User: The target is a pyridoxamine 5'-phosphate oxidase family protein from Actinomycetes.

Target sequence: MLDAAVRIVRARPYGSLATTDADGRPRVRIVQHLAVEDDATVWFGTSPRTRKAAELTARPEVCYSVLRDDGKASAYAALYARAEVIADPAELRARWIDELAPFFPAGPAGGDIVLVRLAPHRVEVLDFGAGIHPDPFGLAAAITERGPGGWA

Starting minibinder: MRRFNRRLRRLLSREERRRLRRAVRHLLRKMGPEFALQVLIDNIEDLFGRPVTDEELSAIADYFYEVYEEEQ

The two are predicted to dock like this:
């Protein structure tokens, strides 16, 4: 289950990040993830001066979703995660990719970017090409959740 | 068009215009125009380090399509 979600996220450089605003309403935007770990932890960079950074700081429970649609065998992963904002330059340098340069030209030490770590506690996957569909029509996703004894 | 370039000069700093041009060209090399525009708009606050107004968004979208059309 986690490995299926990781494959879907790794297949696309972009996903939709859902946050909650100050009024309790959902907000969504596309972000580019920098890395996804084998445990489905996702990393991306953003300016600390953005609305999304303020929302993540105030209300860190989020959803990050990726759709892989290649015209035939669509796949979908939703990562329900707790966000942590990280300003450490060493972490920024370790995860820097060249795709960030147009948005953050001062680089990883320039002070205009922070990392966000999304640590999932629930993962939902639907992937017909990999045979991950609990029913033949994909009406429900396959679900795994982080509990006291690990993922279930 | 020159009118859209004048709007951009009025609304955005020289550095913001430089960043915008670079980001638009980068995105259009990587993806189709509809998705590229959505990525640009969704990340415009990252690009400028500030929020943008509706008038700025309109001018940015016009510029995006001008670049796209010139590259056809």
């Amino acid at each position: 289950m986690l490995d299926a979600a990781v494959r879907i996220v790794r297949a696309r450089p972009y996903g939709s990040l859902a946050t909650t605003d100050a009024d309790g309403r959902p907000r969504v935007r596309i972000v580019q993830h920098l890395a996804v770990e084998d445990d489905a932890t996702v990393w991306f960079g953003t300016s600390p001066r953005t609305r999304k950074a303020a929302e993540l700081t105030a209300r860190p429970e989020v959803c990050y979703s990726v759709l892989r649609d290649d015209g035939k065998a669509s796949a979908y992963a939703a990562l329900y995660a707790r966000a942590e904002v990280i300003a450490d330059p060493a972490e920024l340098r370790a995860r820097w990719i060249d795709e960030l340069a147009p948005f953050f030209p001062a680089g990883p030490a320039g002070g205009d970017i922070v990392l966000v770590r999304l640590a999932p506690h629930r993962v939902e996957v639907l992937d017909f090409g990999a045979g991950i569909h609990p029913d033949p029509f994909g009406l429900a996703a396959a679900i795994t959740e982080r509990g006291p004894g690990g993922w279930a | 068009m020159r009118r859209f370039n004048r709007r951009l000069r009025r609304l955005l700093s020289r550095e913001e215009r430089r960043r915008l041009r670079r980001a638009v060209r980068h995105l259009l090399r990587k993806m189709g125009p509809e998705f590229a525009l959505q990525v640009l708009i969704d990340n415009i606050e990252d690009l400028f380090g500030r929020p943008v107004t509706d008038e700025e968004l309109s001018a940015i979208a016009d510029y995006f399509y001008e670049v796209y059309e010139e590259e056809q």

Advisor: All structures and binding outcomes here are computed, and only experiments could confirm them.

User: What does N43Y/E45L/G49N do, in the binder's third helix and the following loop?

Advisor: The calculation disfavors it and cannot place the variant reliably. Originally, binder N43 hydrogen-bonds to the backbone of target I30, binder E45 forms a salt bridge with target R51, and binder G49 only grazes the target. Leucine cannot keep that bridge and tyrosine needs more room, either of which may matter.

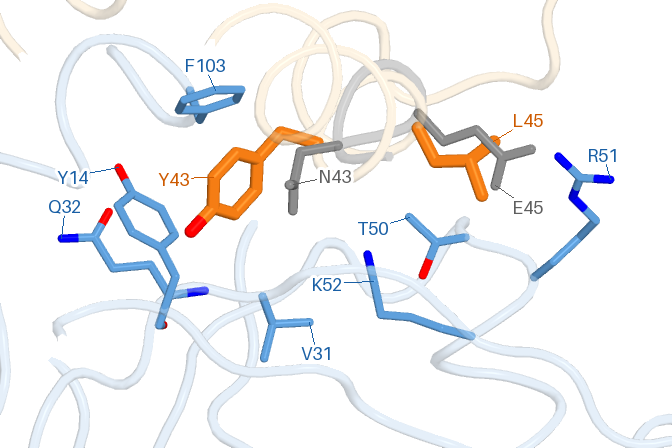
N43Y/E45L is laid onto the earlier pose near target R51 and F103, with old side chains gray, new ones orange and target residues blue. These views use one predicted model apiece and draw its polar contacts as dashes; only those that persist from model to model count as bonds in the text.

User: And M31G/F35H, at the start of the third helix and just before it?

Advisor: This is disfavored, with no dependable pose. Binder M31 and F35 both rest against target Y14, and F35 also against I30. Glycine and the more polar histidine probably cover this hydrophobic patch less well.

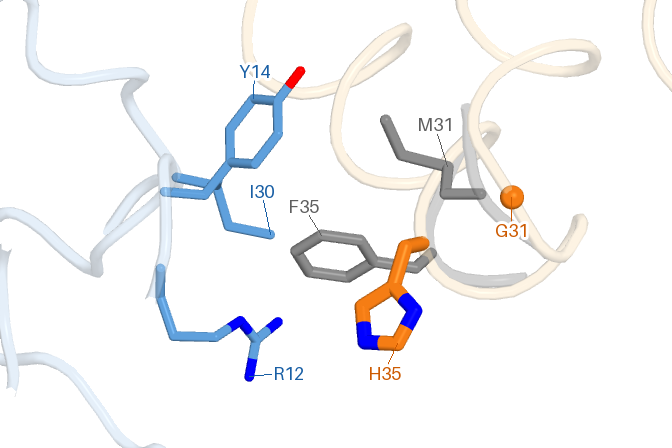
M31G/F35H is laid onto the earlier pose beside target Y14 and I30.

User: What about I44A/P51R, in the third helix and the loop after it?

Advisor: The calculation strongly favors the pair, making this the best design so far. Binder position 44 has no consistent target contact either way. Unlike the proline, the new arginine reaches target T50 and R51. That packing may help, though it brings two positive charges together and binder E45 loses its salt bridge. Neither substitution can be credited alone.

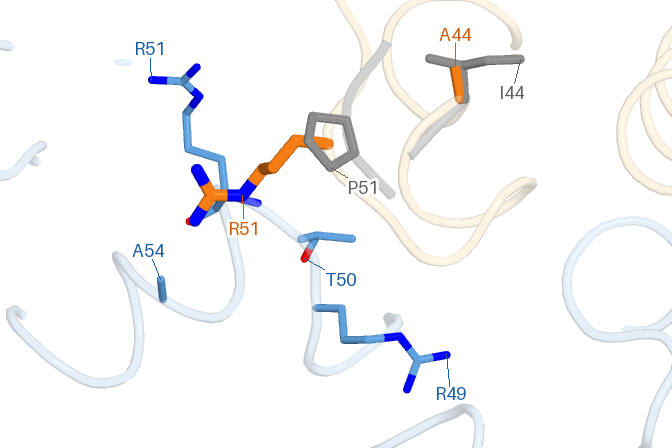
I44A/P51R is shown with target T50 and R51.

User: How does P33V/G49S fare on that background?

Advisor: It is favored, and both substitutions carry forward. Binder position 33 stays off the interface. Binder S49 keeps the glycine's backbone hydrogen bond to target R49 and adds hydrogen bonds to target S47, R49 and D112, so a small hydroxyl seems to suit this polar site. Elsewhere, binder R19 gains a salt bridge with target D112, and binder A23 and L27 settle against target F103.

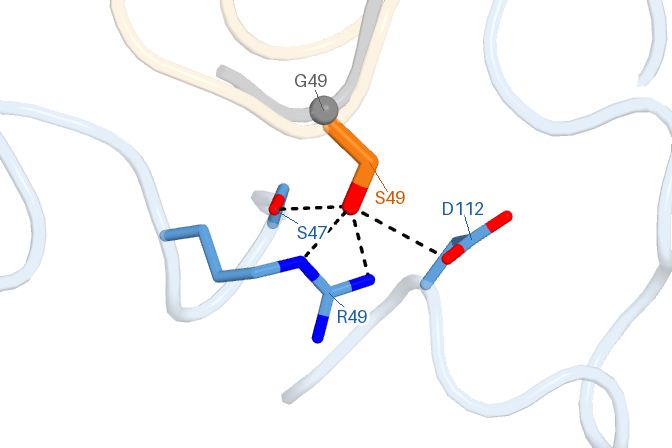
G49S is shown with target S47, R49 and D112.

User: Next is R22M/R51M, in the second helix and that same loop.

Advisor: The calculation is essentially indifferent, so the best design so far stays. Binder R22 only brushes target P105, and methionine loses even that. Binder M51 still lies against target R51, giving up T50 but removing the like-charge pairing, and binder E45 regains its bridge. These effects may cancel.

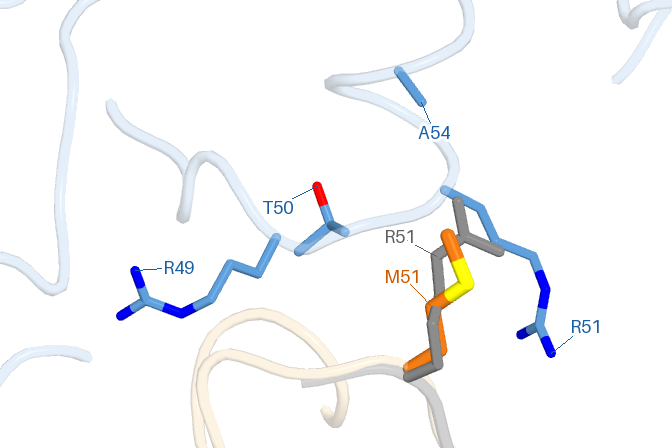
R51M is shown with target T50 and R51.

User: What happens with L27K/F35L/S49T?

Advisor: It is heavily disfavored. Binder K27 stays against target F103 and adds polar bonds to target Q32 and E99. However, binder L35 loses target Y14 and hardly reaches I30, while binder T49 keeps only the backbone hydrogen bond from the serine's network. Those losses plausibly outweigh the gains.

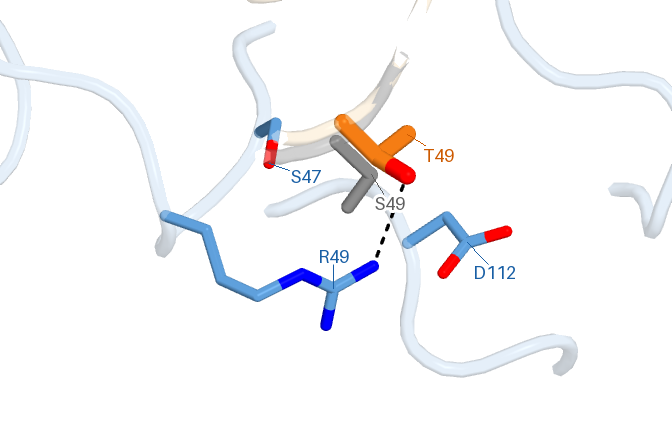
S49T is shown with target S47, R49 and D112.

User: And S49G/R51Y, both in the loop?

Advisor: The calculation disfavors this by a wide margin. Glycine strips binder position 49 of its hydrogen bonds to target S47, R49 and D112. Binder Y51 lies against target R51 but not T50, and binder E45 recovers its bridge. Losing the serine is a plausible cause, though this round cannot separate the two.

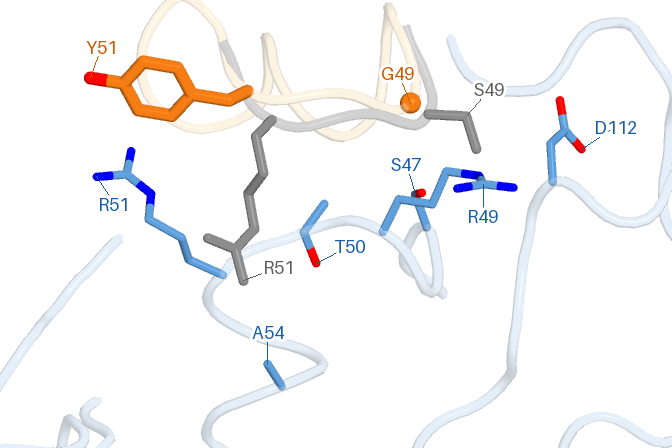
S49G/R51Y is shown with target S47, R49, R51 and D112.

User: What comes of L40I/D42K/R51N?

Advisor: It is strongly disfavored, and its placement is uncertain. Binder L40 only skims target F103, but binder D42 sits against target R29 and hydrogen-bonds to the I30 backbone. Lysine there could be repelled by that arginine, and asparagine at binder position 51 offers less packing surface.

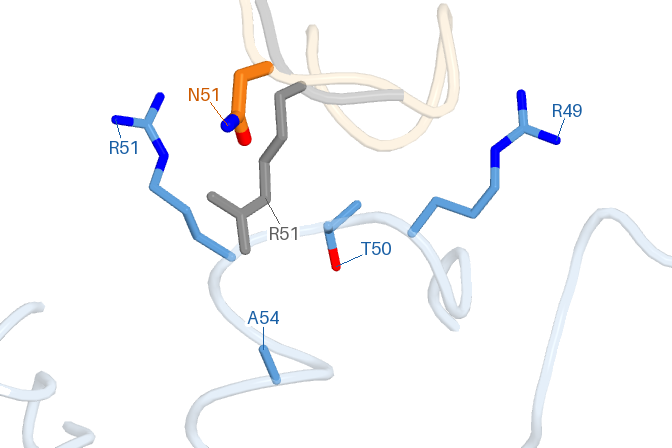
R51N is shown with target T50 and R51.

User: How about N5S/G32D/R51Y?

Advisor: This combination is favored and becomes the best design so far. Binder positions 5 and 32, both in loops, have no lasting target contact before or after. The tyrosine spreads over target R49, T50 and R51 without the arginine's charge repulsion. Binder E45 again bridges to target R51, and binder V52 adds a backbone hydrogen bond to it. The contrast with S49G/R51Y suggests tyrosine works when S49 is kept, although the other two substitutions may contribute.

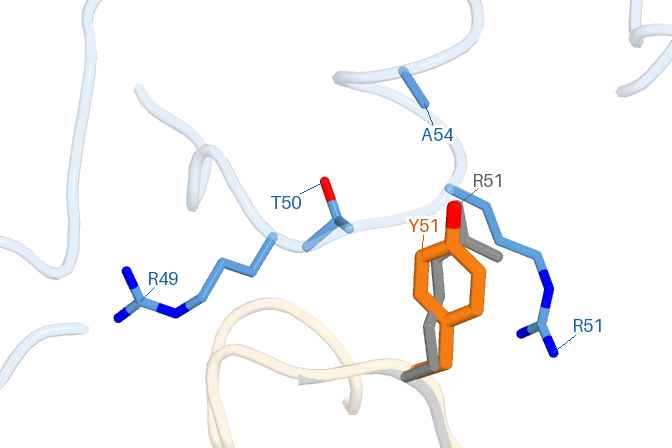
R51Y is shown with target R49, T50 and R51.

User: What does F35R/E45L/D46S do to the third helix?

Advisor: The calculation weighs heavily against it and settles on no clear pose. Binder D46 normally hydrogen-bonds to target T46 and the S47 backbone and forms a salt bridge with K52. This variant removes both that charge and binder E45's, and puts a charged group on the target's Y14 and I30 patch. Any of these could be costly.

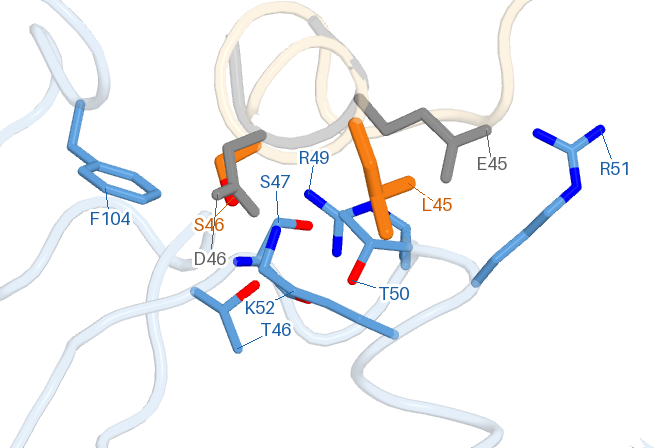
E45L/D46S is laid onto the earlier pose near target T46, R51 and K52.

User: And D46Q/Y51M?

Advisor: It is strongly disfavored, without a trustworthy pose. Glutamine is longer than the binder's aspartate and cannot form a salt bridge with target K52, while methionine replaces the ring covering target R49, T50 and R51. Since methionine appeared tolerable earlier, D46Q is the likelier cause.

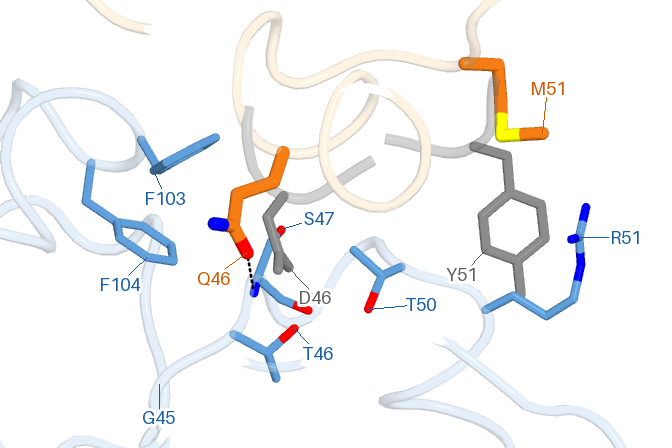
D46Q/Y51M is shown with target T46, S47, T50 and R51.

User: What about K30I/F35D/N43D, across the second and third helices?

Advisor: These are sharply disfavored. Binder K30's salt bridge with target E99 disappears. Binder D35 hydrogen-bonds to target Y14 but leaves I30, and binder D43 trades the target's I30 backbone for Q32. Binder S49 also loses target D112. The new hydrogen bonds apparently do not compensate.

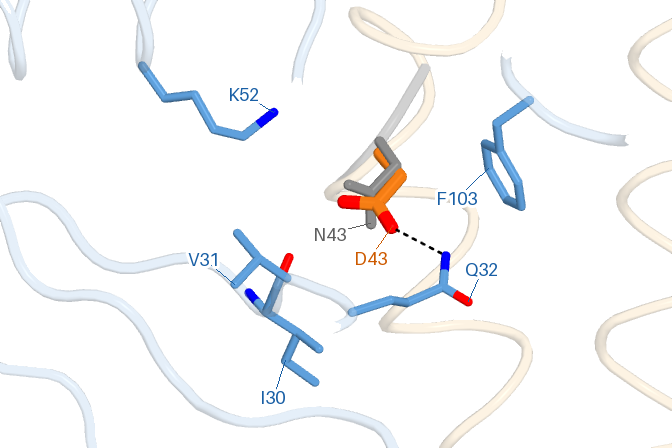
N43D is shown with target I30, Q32 and F103.

User: How does R22K/A23L/D42E compare?

Advisor: The calculation disfavors it. Binder K22 loses a marginal contact with target P105, and binder E42 keeps the aspartate's interactions while adding packing on target I30. Binder L23 reaches target P102 as well as F103, but binder L27 loses F103. Crowding is possible, though the contacts do not clearly explain the result.

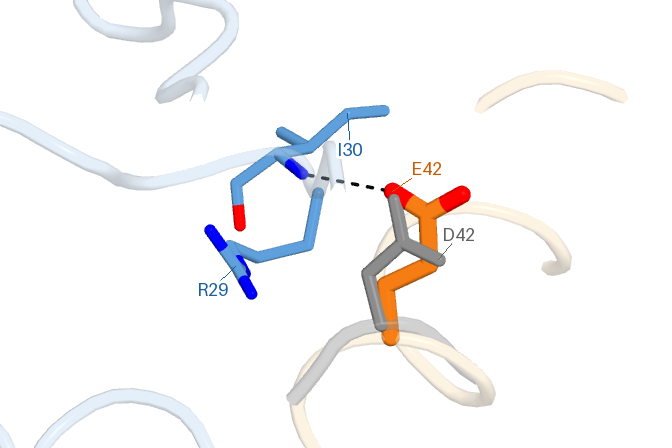
D42E is shown with target R29 and I30.

User: And H26F/L27I, in the second helix?

Advisor: The pair is disfavored. Binder F26 lies against target E99 and P102 but cannot make the histidine's hydrogen bond to E99. Binder I27 keeps target F103, yet binder A23 loses it and binder S49 loses target D112. The missing polar bonds may account for the decline.

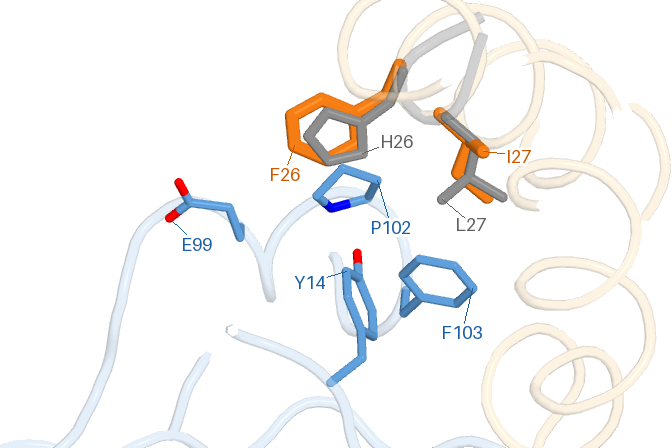
H26F/L27I is shown with target E99, P102 and F103.

User: What is the outcome for H26Q/K30R/D46E?

Advisor: It is disfavored by a large margin. Binder R30 and E46 preserve the salt bridges with target E99 and K52, but binder Q26 drops the hydrogen bond to E99, and E46 the one to the target's S47 backbone. Binder A23 and L27 also leave target F103, and binder S49 loses its bond to target D112. Charge alone seems insufficient when side-chain length changes.

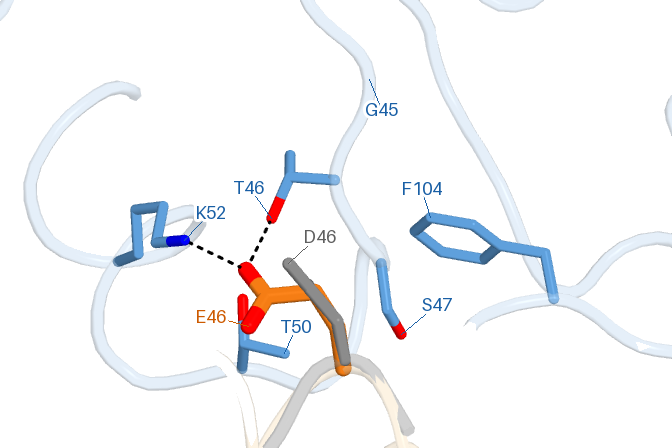
D46E is shown with target T46, S47, T50 and K52.

User: What happens with R22L/L40F/R50N?

Advisor: The calculation strongly disfavors it and leaves the binding mode unresolved. The original binder residues only graze target P105, F103 and R49, respectively, so lost contacts explain little. A bulky ring at position 40 might disturb the binder's own packing, but that is speculative.

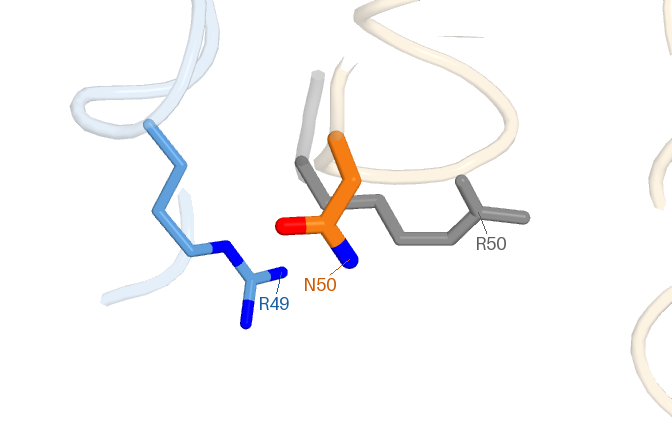
R50N is shown with target R49.

User: And F35L/N43I?

Advisor: This is disfavored. Binder L35 again gives up target Y14 and most contact with I30. Binder I43 still touches target F103, but its side chain cannot hydrogen-bond to the I30 backbone. Extra packing elsewhere, including binder H26 on target F103, does not appear to make up for this.

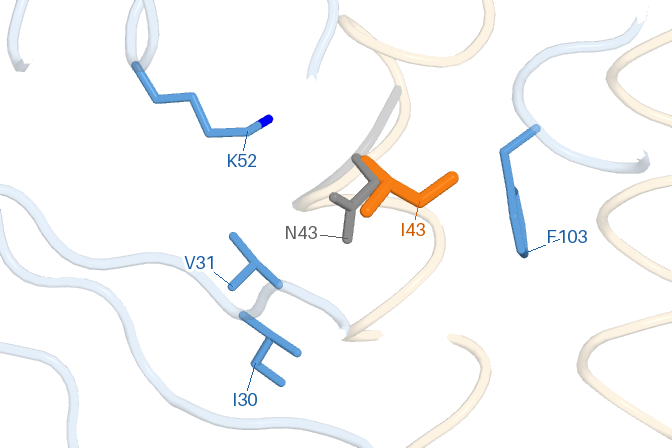
N43I is shown with target I30 and F103.

User: How does N43L/Y51S fare?

Advisor: The calculation comes down strongly against it. Binder L43 keeps target F103 but loses the bond to the I30 backbone. Binder S51 scarcely reaches target R49 and leaves T50 and R51, while binder S49 and V52 each lose a hydrogen bond. The smaller residue may leave the loop poorly supported.

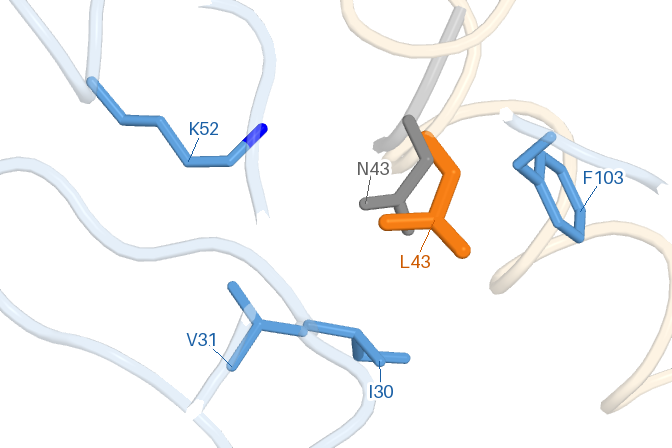
N43L is shown with target I30 and F103.

User: What about N43E/S49N?

Advisor: It is disfavored, and neither substitution is kept. Binder E43 touches target F103 without the bond to the I30 backbone. Binder N49 still hydrogen-bonds to target S47 but merely rests against R49 and D112. Polarity alone seems unable to reproduce the original geometry.

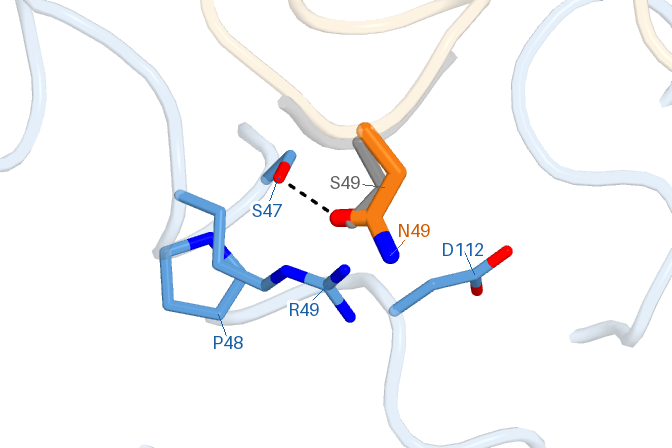
S49N is shown with target S47, R49 and D112.

User: Which design is best overall, and what does this target want?

Advisor: The best carries N5S/G32D/P33V/I44A/G49S/P51Y relative to the start. The calculation strongly favors it over the starting design and models its interface with confidence.

Final sequence: MRRFSRRLRRLLSREERRRLRRAVRHLLRKMDVEFALQVLIDNAEDLFSRYVTDEELSAIADYFYEVYEEEQ

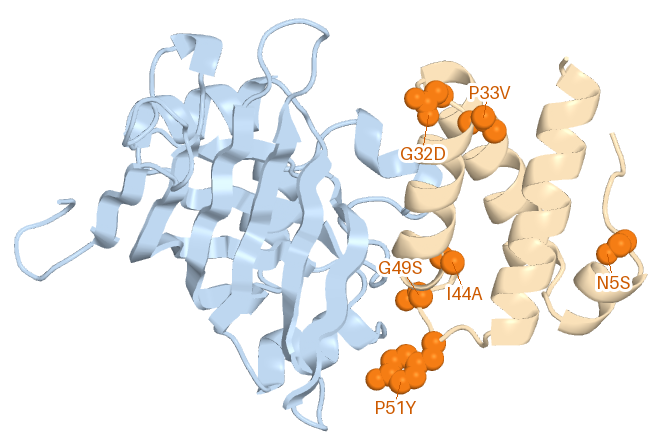
The final complex shows the target in pale blue and the binder in pale orange, with side chains that differ from the start as orange spheres.

Substitutions always came in groups, so preferences at single positions are inferences. The predictions favor hydrophobic cover for target Y14 and I30, from binder M31, V39 and an aromatic F35, and for target F103, from binder A23, L27 and L47.

They also favor complementary charges: binder D42, E45 and D46 near target R29, R51 and K52, and binder R19 and K30 opposite target D112 and E99. Well-placed hydrogen bonds come from binder H26 to target E99, binder N43 to the target's I30 backbone, and the short binder D46 to target T46 and S47.

In the loop, the predictions favor a small hydroxyl at binder position 49, meeting target S47, R49 and D112, and a large side chain at 51, with uncharged tyrosine covering target R49, T50 and R51 in the best design. Avoid shrinking F35 or Y51, removing the acidic groups, or replacing H26, N43, D46 or S49, since even variants with close chemical relatives there are disfavored.